The target is deoxynucleoside monophosphate kinase from Wanjuvirus.

Target sequence: MKVILLNGPIGSGKDTIGAALFRALVQRGLRVRMASFKAAIWKVLGRHFGLTTEQVKHLQCAHDNRVLKERPQALLYGRSTREALIYISEEVVKPNCGVDYFGRQVADYLQGDERYDDPFDFAIITDSGFIEELQPVAHRYSSYVFRLMGRGTFEGDSRRYLEWAECVEAGVLAMKDIHLEEGHPEYAVDEILLSIN

Starting nanobody, numbered sequentially along its chain: QVQLVESGGGLVQAGGSLRLSCAASGRTSNIAPVGWFRQAPGKEREFVAVVSWIWGTTDYAHSVKGRFTISRDNAKNTVYLQMNSLKPEDTAVYYCAVTVDGGRGGPEKYWGQGTQVTVSS

Co-folded model of the target and the binder:
């Protein structure tokens, strides 16, 4: 299985490009799945607070709303969803499990599917922005990093463009800059498809 | 199995030049990035330069940018590091490394034995 990581800021169209790439690969008869470092954080949050899958989905929906993400939640002992994610990441997981824990969770999730002798051809991850999360994935799976350039900004974000030096050290097979054209996400998809041939 | 042989190290005066070579042999069809790294005594190994085997794209550590040039010769399965305007701070053992696409086994990383570069003041 090969892993495609889209690395770009908010406003780069990474989710749109990821979804279009997923559909294009499936149309070619390939087995493809989506994965997310954010999904690993939500799983830990649910386990830590003893929540059902439906309760976690409710909190995720609240987090997608600008007003509701700041509202105290009884399920989180008075924390908002934003505060709870910070608490889980910085005070529970990183001190006890390491800075690469969420990357290890994604890598384990992807490996679990190969156990059934019906492996996926590709996995697509659209939320990369920290080398520590990438390292466990790139160690286990042949990985490609595509940096989405020319739209959006990392201003005010702790995430950034990954650098090839750190990606090579992590075991990434290739990195390429994709220069975005406004209104034409299909050009980025076509370039990525040509690159992963 | 990939085998890497570095060459071209030695003693050179500050301001001088050296050209390092990294010849790859064995199963080379799946080689992706080829990188140069260096380690000075008592320090951690640091990145120097990288080239994509397939695409030819390059990148450099800030400390060597403009002085060092990485290149490849696919016909010889060889990567070169041209080092110009050498400084005493460039003194280190230089290693080449490759990552190979191992398919279902995942990526595999191979290191050379290293070549000494010594820059006298």

The structures here are computed and nothing is measured, so read every effect on binding as a prediction.

Trial 1: What does the swap K109V do in the binder's CDR3 loop?

Result: The variant is expected to be a much weaker binder than the parent sequence. Binder Lys109 forms a salt bridge with target Glu169 and hydrogen bonds to the target backbone at Val168 and Glu169. Valine is short and uncharged and can do neither, which may explain the drop. The modeled complex is too uncertain to show its new contacts.

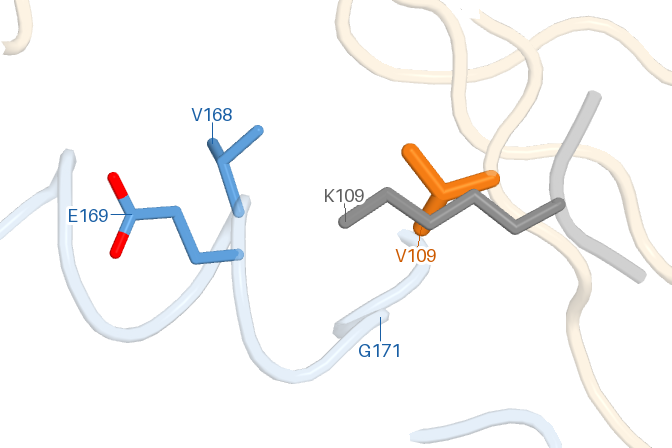
K109V beside target Val168, Glu169 and Gly171, with the old side chain in gray, the new one in orange and target residues in blue. These views use one predicted model apiece and draw its polar contacts as dashes; the description keeps to bonds found in a majority of the models.

Trial 2: How does the binder fare with V51I/T57M/P107W?

Result: A much weaker binder is expected. In the parent sequence, Val51 and Thr57 of CDR2 only graze the target, while Pro107 of CDR3 rests against target His139 and Tyr141. Tryptophan may be too bulky there, but with no reliable structure for the variant, the blame cannot be assigned.

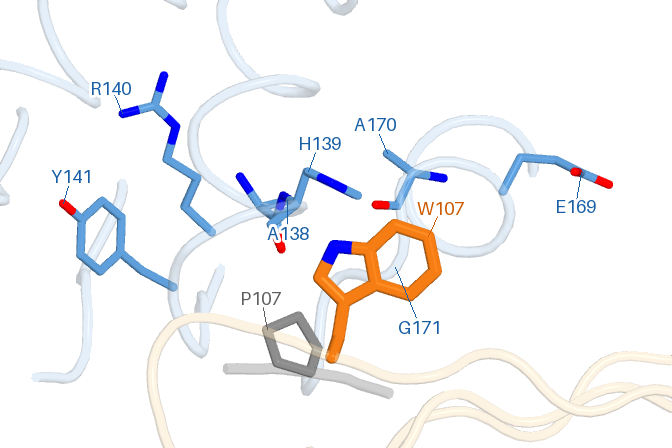
P107W near target His139, Arg140 and Tyr141.

Trial 3: What about P33M/D59W/K109H, with a swap in each CDR?

Result: This is expected to be a weaker binder. The swaps alter binder Pro33, which lies against target Leu173, binder Asp59, which lies against target Trp164, and binder Lys109. Histidine is mostly neutral and probably a poor substitute in the salt bridge, though the variant's own contacts are unresolved.

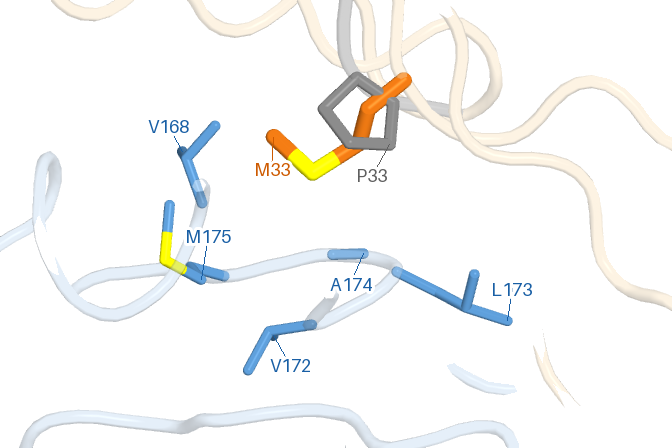
P33M near target Val172, Leu173 and Ala174.

Trial 4: What happens with T57F/P107W/K109R?

Result: It is expected to be a far weaker binder. Arginine keeps the positive charge at binder position 109, but that is not enough in this combination. P107W, shared with trial 2, is a suspect, although it is never tried alone and this variant cannot be placed reliably on the target.

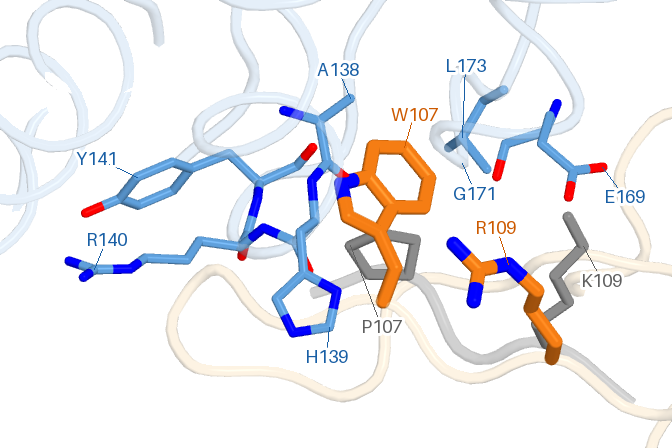
P107W/K109R laid onto the parent sequence's pose, near target His139, Tyr141 and Glu169.

Trial 5: How does V50I/T57F/D59V, a more hydrophobic CDR2, compare?

Result: The expectation is a weaker binder. All of the original residues lie near target Trp164, and binder Val50 also meets target Val168. Bulkier or differently branched side chains may disturb that fit, but the model is too uncertain to confirm it.

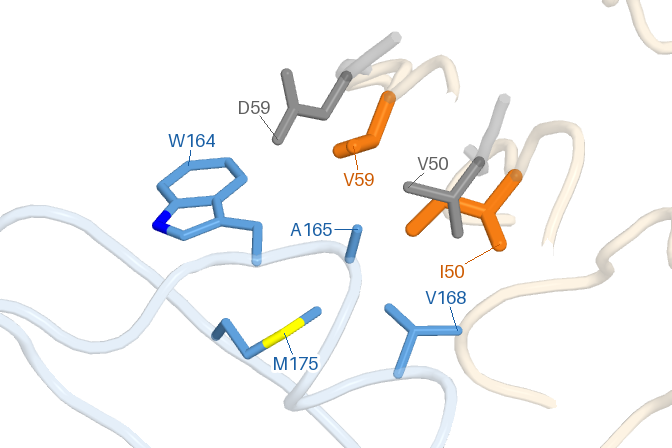
V50I/D59V around target Trp164, Ala165 and Val168.

Trial 6: What is the effect of D101E alone?

Result: This variant is expected to be a much weaker binder. Binder Asp101, in CDR3, hydrogen bonds to target Ser142 and sits against target Leu173. Glutamate carries the same charge on a longer arm, so reach and geometry appear to matter here. Where that arm ends up is unclear.

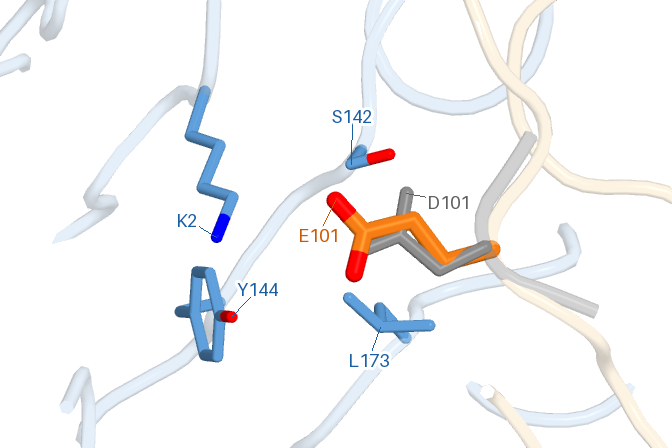
D101E near target Ser142, Tyr144 and Leu173.

Trial 7: What does an aromatic ring do at binder position 109, in K109F?

Result: A far weaker binder is expected. There is no dependable model of the complex, but phenylalanine cannot supply lysine's charge or side-chain hydrogen bonds. Together with K109V, this suggests that the site by target Val168 and Glu169 needs more than hydrophobic contact.

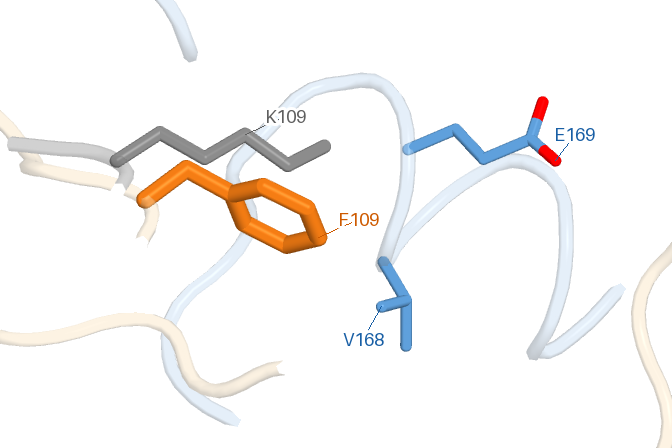
K109F beside target Val168 and Glu169.

Trial 8: How does P107S play out?

Result: It is expected to be a much weaker binder. Serine lacks the ring that binder Pro107 sets against target His139 and Tyr141, and it leaves the backbone more flexible. The new arrangement is uncertain, but since even a small residue does poorly, proline's shape or stiffness probably counts.

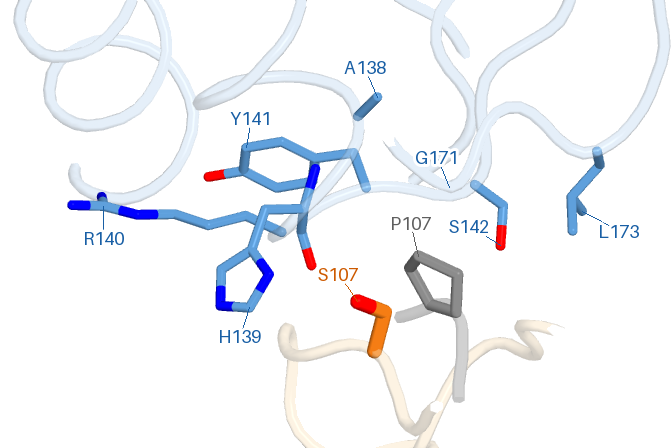
P107S laid onto the parent sequence's pose, near target His139, Tyr141 and Ser142.

Trial 9: What comes of V50G/S52P/G102I?

Result: The combination is expected to be a far weaker binder. Binder Val50 and Ser52 both contact target Trp164, while binder Gly102 just brushes target Ser142. Glycine at 50 removes a contacting side chain and proline at 52 could distort CDR2, though no trustworthy structure supports either explanation.

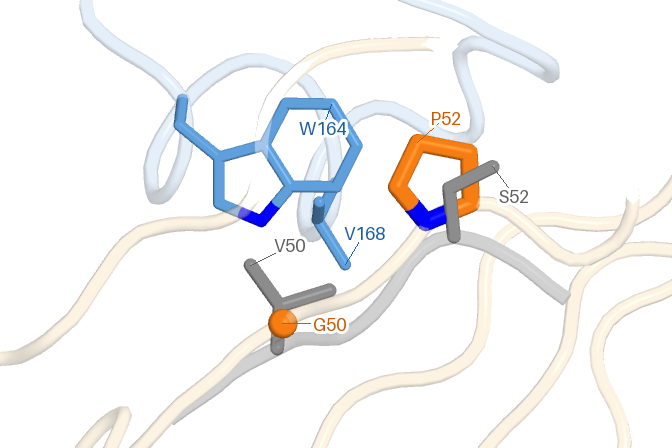
V50G/S52P beside target Trp164 and Val168.

Trial 10: Where does S29F/T58I/E108T leave the design?

Result: A weaker binder is expected. Binder Ser29 and Glu108 have no consistent contact with the target, and binder Thr58 only skims target Trp164. The variant's position is unresolved, and the contacts do not explain the loss.

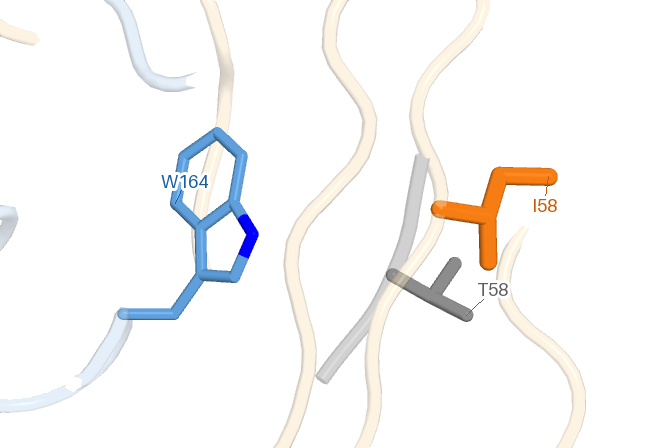
T58I near target Trp164.

Trial 11: What does W55Q/D59F/P107L do?

Result: This is expected to be a much weaker binder. In CDR2, Trp55 spreads across target Ala174, Met175, Lys176 and Ser195, a surface that glutamine is unlikely to cover. Binder Asp59 and Pro107 also change, and the complex is poorly defined, so the cause may be shared.

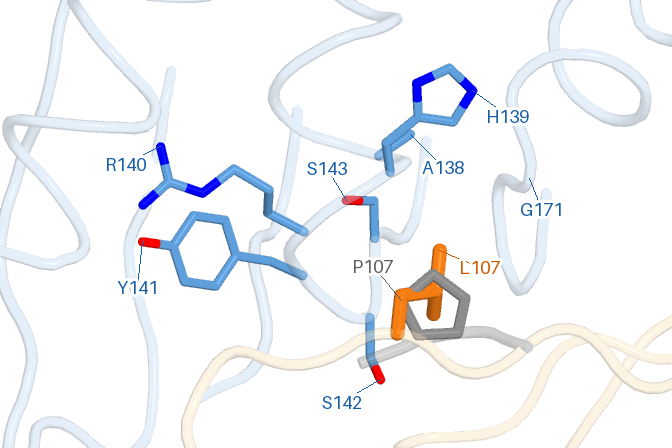
P107L near target His139, Arg140 and Tyr141.

Trial 12: How does the binder fare with P33N/T99S/G106V?

Result: It is expected to be a much stronger binder and becomes the parent sequence. Where Pro33 simply leaned on target Leu173, binder Asn33 hydrogen bonds to that residue's backbone and contacts target Trp164. An amide can satisfy exposed backbone as proline cannot, which plausibly helps, although the swaps arrive together.

Binder Ser99 gives up most of threonine's contact with target Gly171 and Leu173, and binder Val106 stays as peripheral as the glycine was. Elsewhere, binder Phe47 gains contact with target Val168 and Glu169, and binder Asp59 bonds to the backbone of target Ala165. Losses include the salt bridge from binder Arg45 to target Glu169.

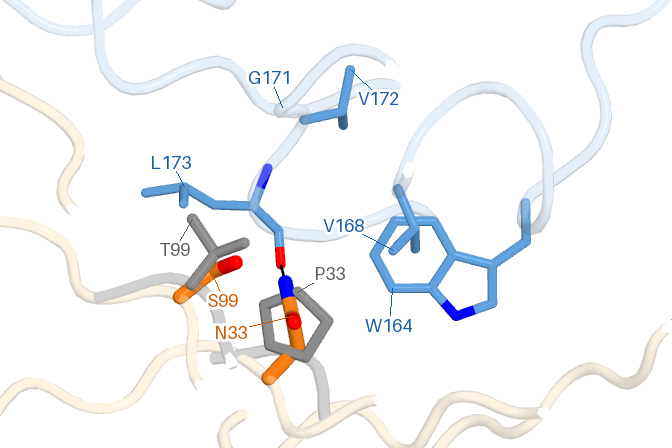
P33N/T99S near target Trp164, Gly171 and Leu173.

Trial 13: What happens when V50Y/W55D/R104F is added?

Result: A far weaker binder is expected. Binder Trp55 now reaches target Tyr144 and Phe146 as well as its earlier partners, and hydrogen bonds to the backbone of target Ser195. Aspartate keeps only a glancing contact with target Lys176. That looks like the main cost, since binder Tyr50 still meets target Trp164 and Val168, and binder Phe104 retains a backbone hydrogen bond with target Met1.

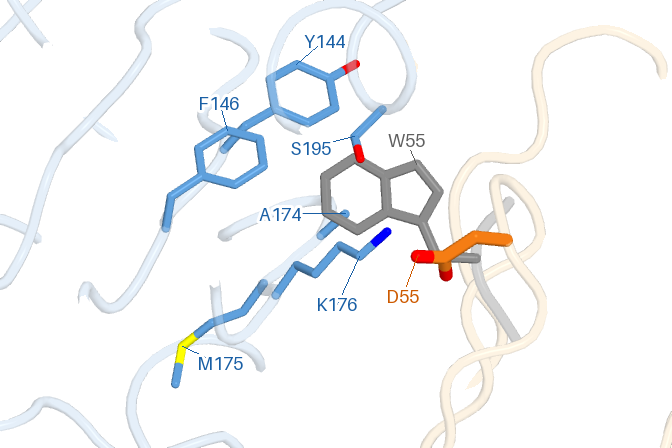
W55D among target Tyr144, Phe146, Lys176 and Ser195.

Trial 14: What about W53L/T57N/V106G?

Result: The variant is expected to be a stronger binder, and all its swaps carry forward. Thr57 hardly reached the target, whereas binder Asn57 rests on target Trp164 and hydrogen bonds to the backbone of target Met175, in a strand. This is the likeliest source of the gain, though it is not isolated. Binder position 53 makes no lasting contact before or after, and the restored Gly106 remains marginal. Binder Pro107 also regains target His139, and binder Lys109 its bond to target Val168, while a few other contacts lapse.

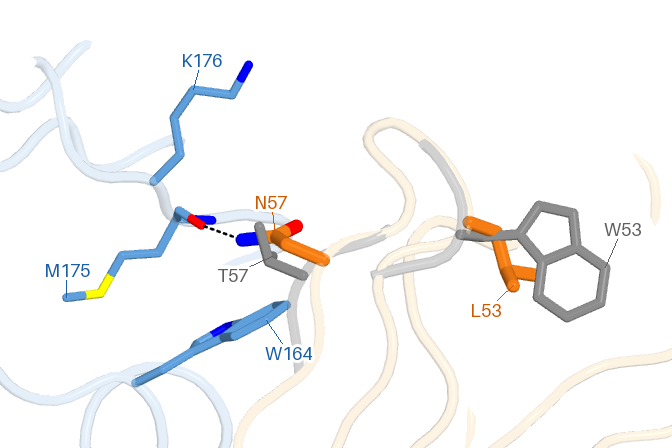
W53L/T57N with target Trp164, Met175 and Lys176.

Trial 15: What does S99T, a return to the starting residue, do?

Result: A stronger binder is expected, so Thr99 joins the parent sequence. Serine only brushed target Leu173, while threonine sits against target Gly171. Its extra methyl group probably fills space beside that glycine. This suggests that trial 12 improved despite T99S.

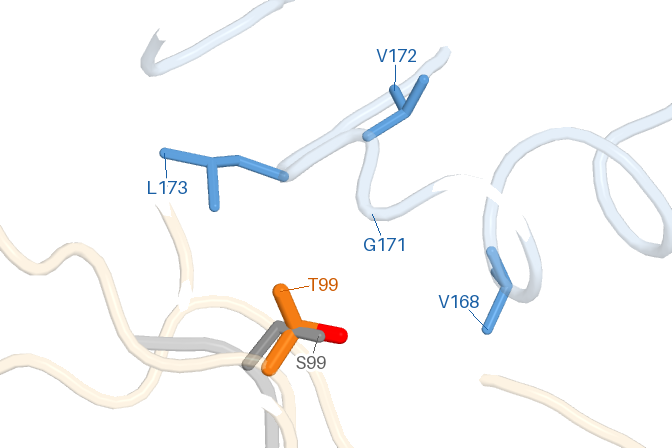
S99T near target Gly171, Val172 and Leu173.

Trial 16: How does the neighboring swap V100I compare?

Result: It is expected to be about as strong a binder as the parent sequence, which keeps Val100. Both side chains only graze target Leu173, so the added carbon seems to have little to act on.

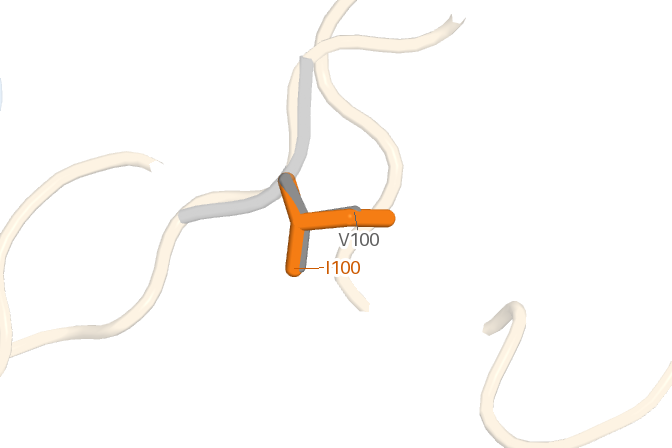
V100I, with no target residue close enough to be drawn.

Trial 17: What comes of V51M/N57E/P107E?

Result: This is expected to be a much weaker binder. Binder Glu57 contacts target Lys176 but loses asparagine's hold on target Trp164 and the Met175 backbone. Binder Glu107 hydrogen bonds to target His139 and meets Gly171, but gives up Tyr141. Binder Met51 has no stable contact, and neighboring Ser52 loses target Trp164. The new interactions apparently fail to repay those lost.

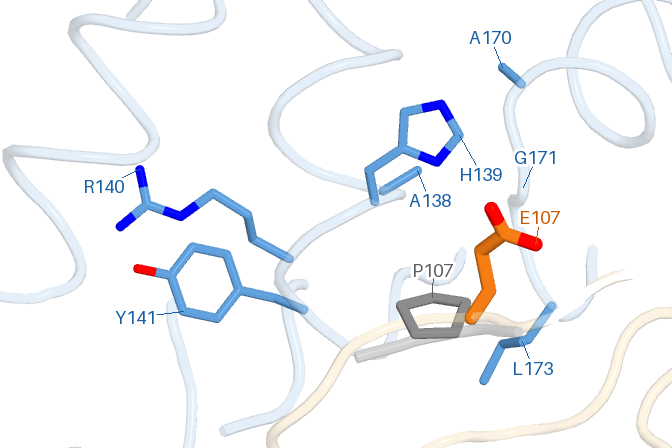
P107E near target His139, Tyr141 and Gly171.

Trial 18: What is the effect of V50L/D59Y/G106D?

Result: A far weaker binder is expected. Binder Leu50 keeps target Trp164 and adds Val168. Binder Tyr59 hydrogen bonds to target Glu163, where aspartate had placed a like charge, and binder Asp106 only skims target His139 and Arg140. These contacts look harmless or helpful and do not explain the outcome.

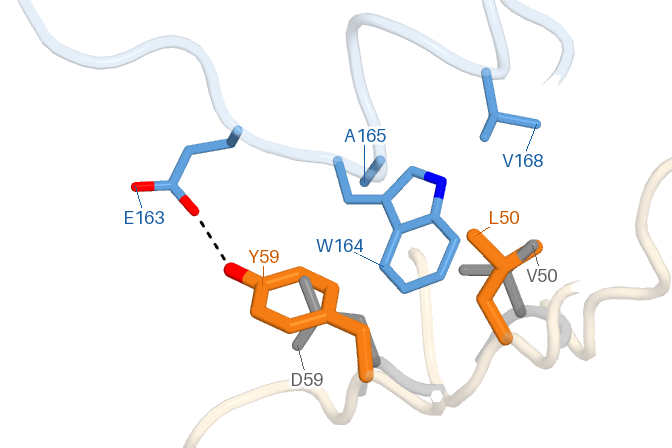
V50L/D59Y near target Glu163, Trp164 and Val168.

The best design overall comes from trial 15. It differs from the start by P33N/W53L/T57N, has a confidently modeled interface, and is expected to be a much stronger binder than the starting nanobody.

Final sequence: QVQLVESGGGLVQAGGSLRLSCAASGRTSNIANVGWFRQAPGKEREFVAVVSLIWGNTDYAHSVKGRFTISRDNAKNTVYLQMNSLKPEDTAVYYCAVTVDGGRGGPEKYWGQGTQVTVSS

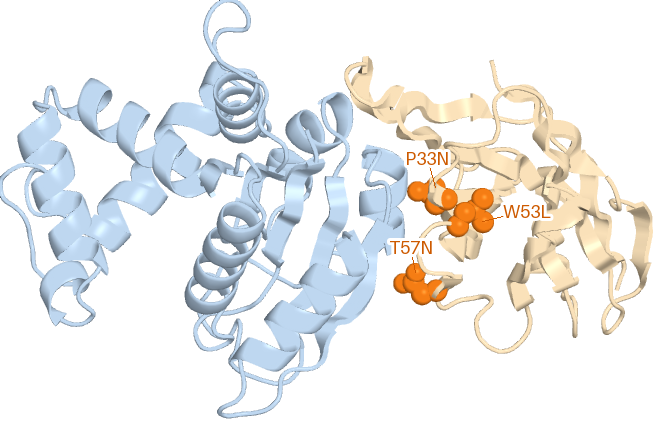
The whole final complex, with the target in pale blue, the binder in pale orange and the P33N/W53L/T57N side chains as orange spheres.

For this target, the predictions favor a binder that surrounds target Trp164 and Leu173 and hydrogen bonds to the nearby backbone. Asparagine suits binder positions 33 and 57, bonding to the target backbone at Val172 and Leu173 and at Met175 respectively, though neither swap is tried alone. In CDR2, the favored design keeps a broad aromatic Trp55 on the patch around target Tyr144, Phe146 and Lys176, and compact Val50 and Ser52 against target Trp164.

The single swaps give the clearest guidance, all in CDR3. They favor Thr99 against target Gly171, the short acidic Asp101 at target Ser142, the rigid Pro107 against target His139 and Tyr141, and the long, charged Lys109 by target Val168 and Glu169. The predictions argue against lengthening binder Asp101, replacing Pro107 or making position 109 hydrophobic. Less directly, they also argue against shrinking binder Trp55 or changing Val50 and Asp59, even when the new contacts look attractive.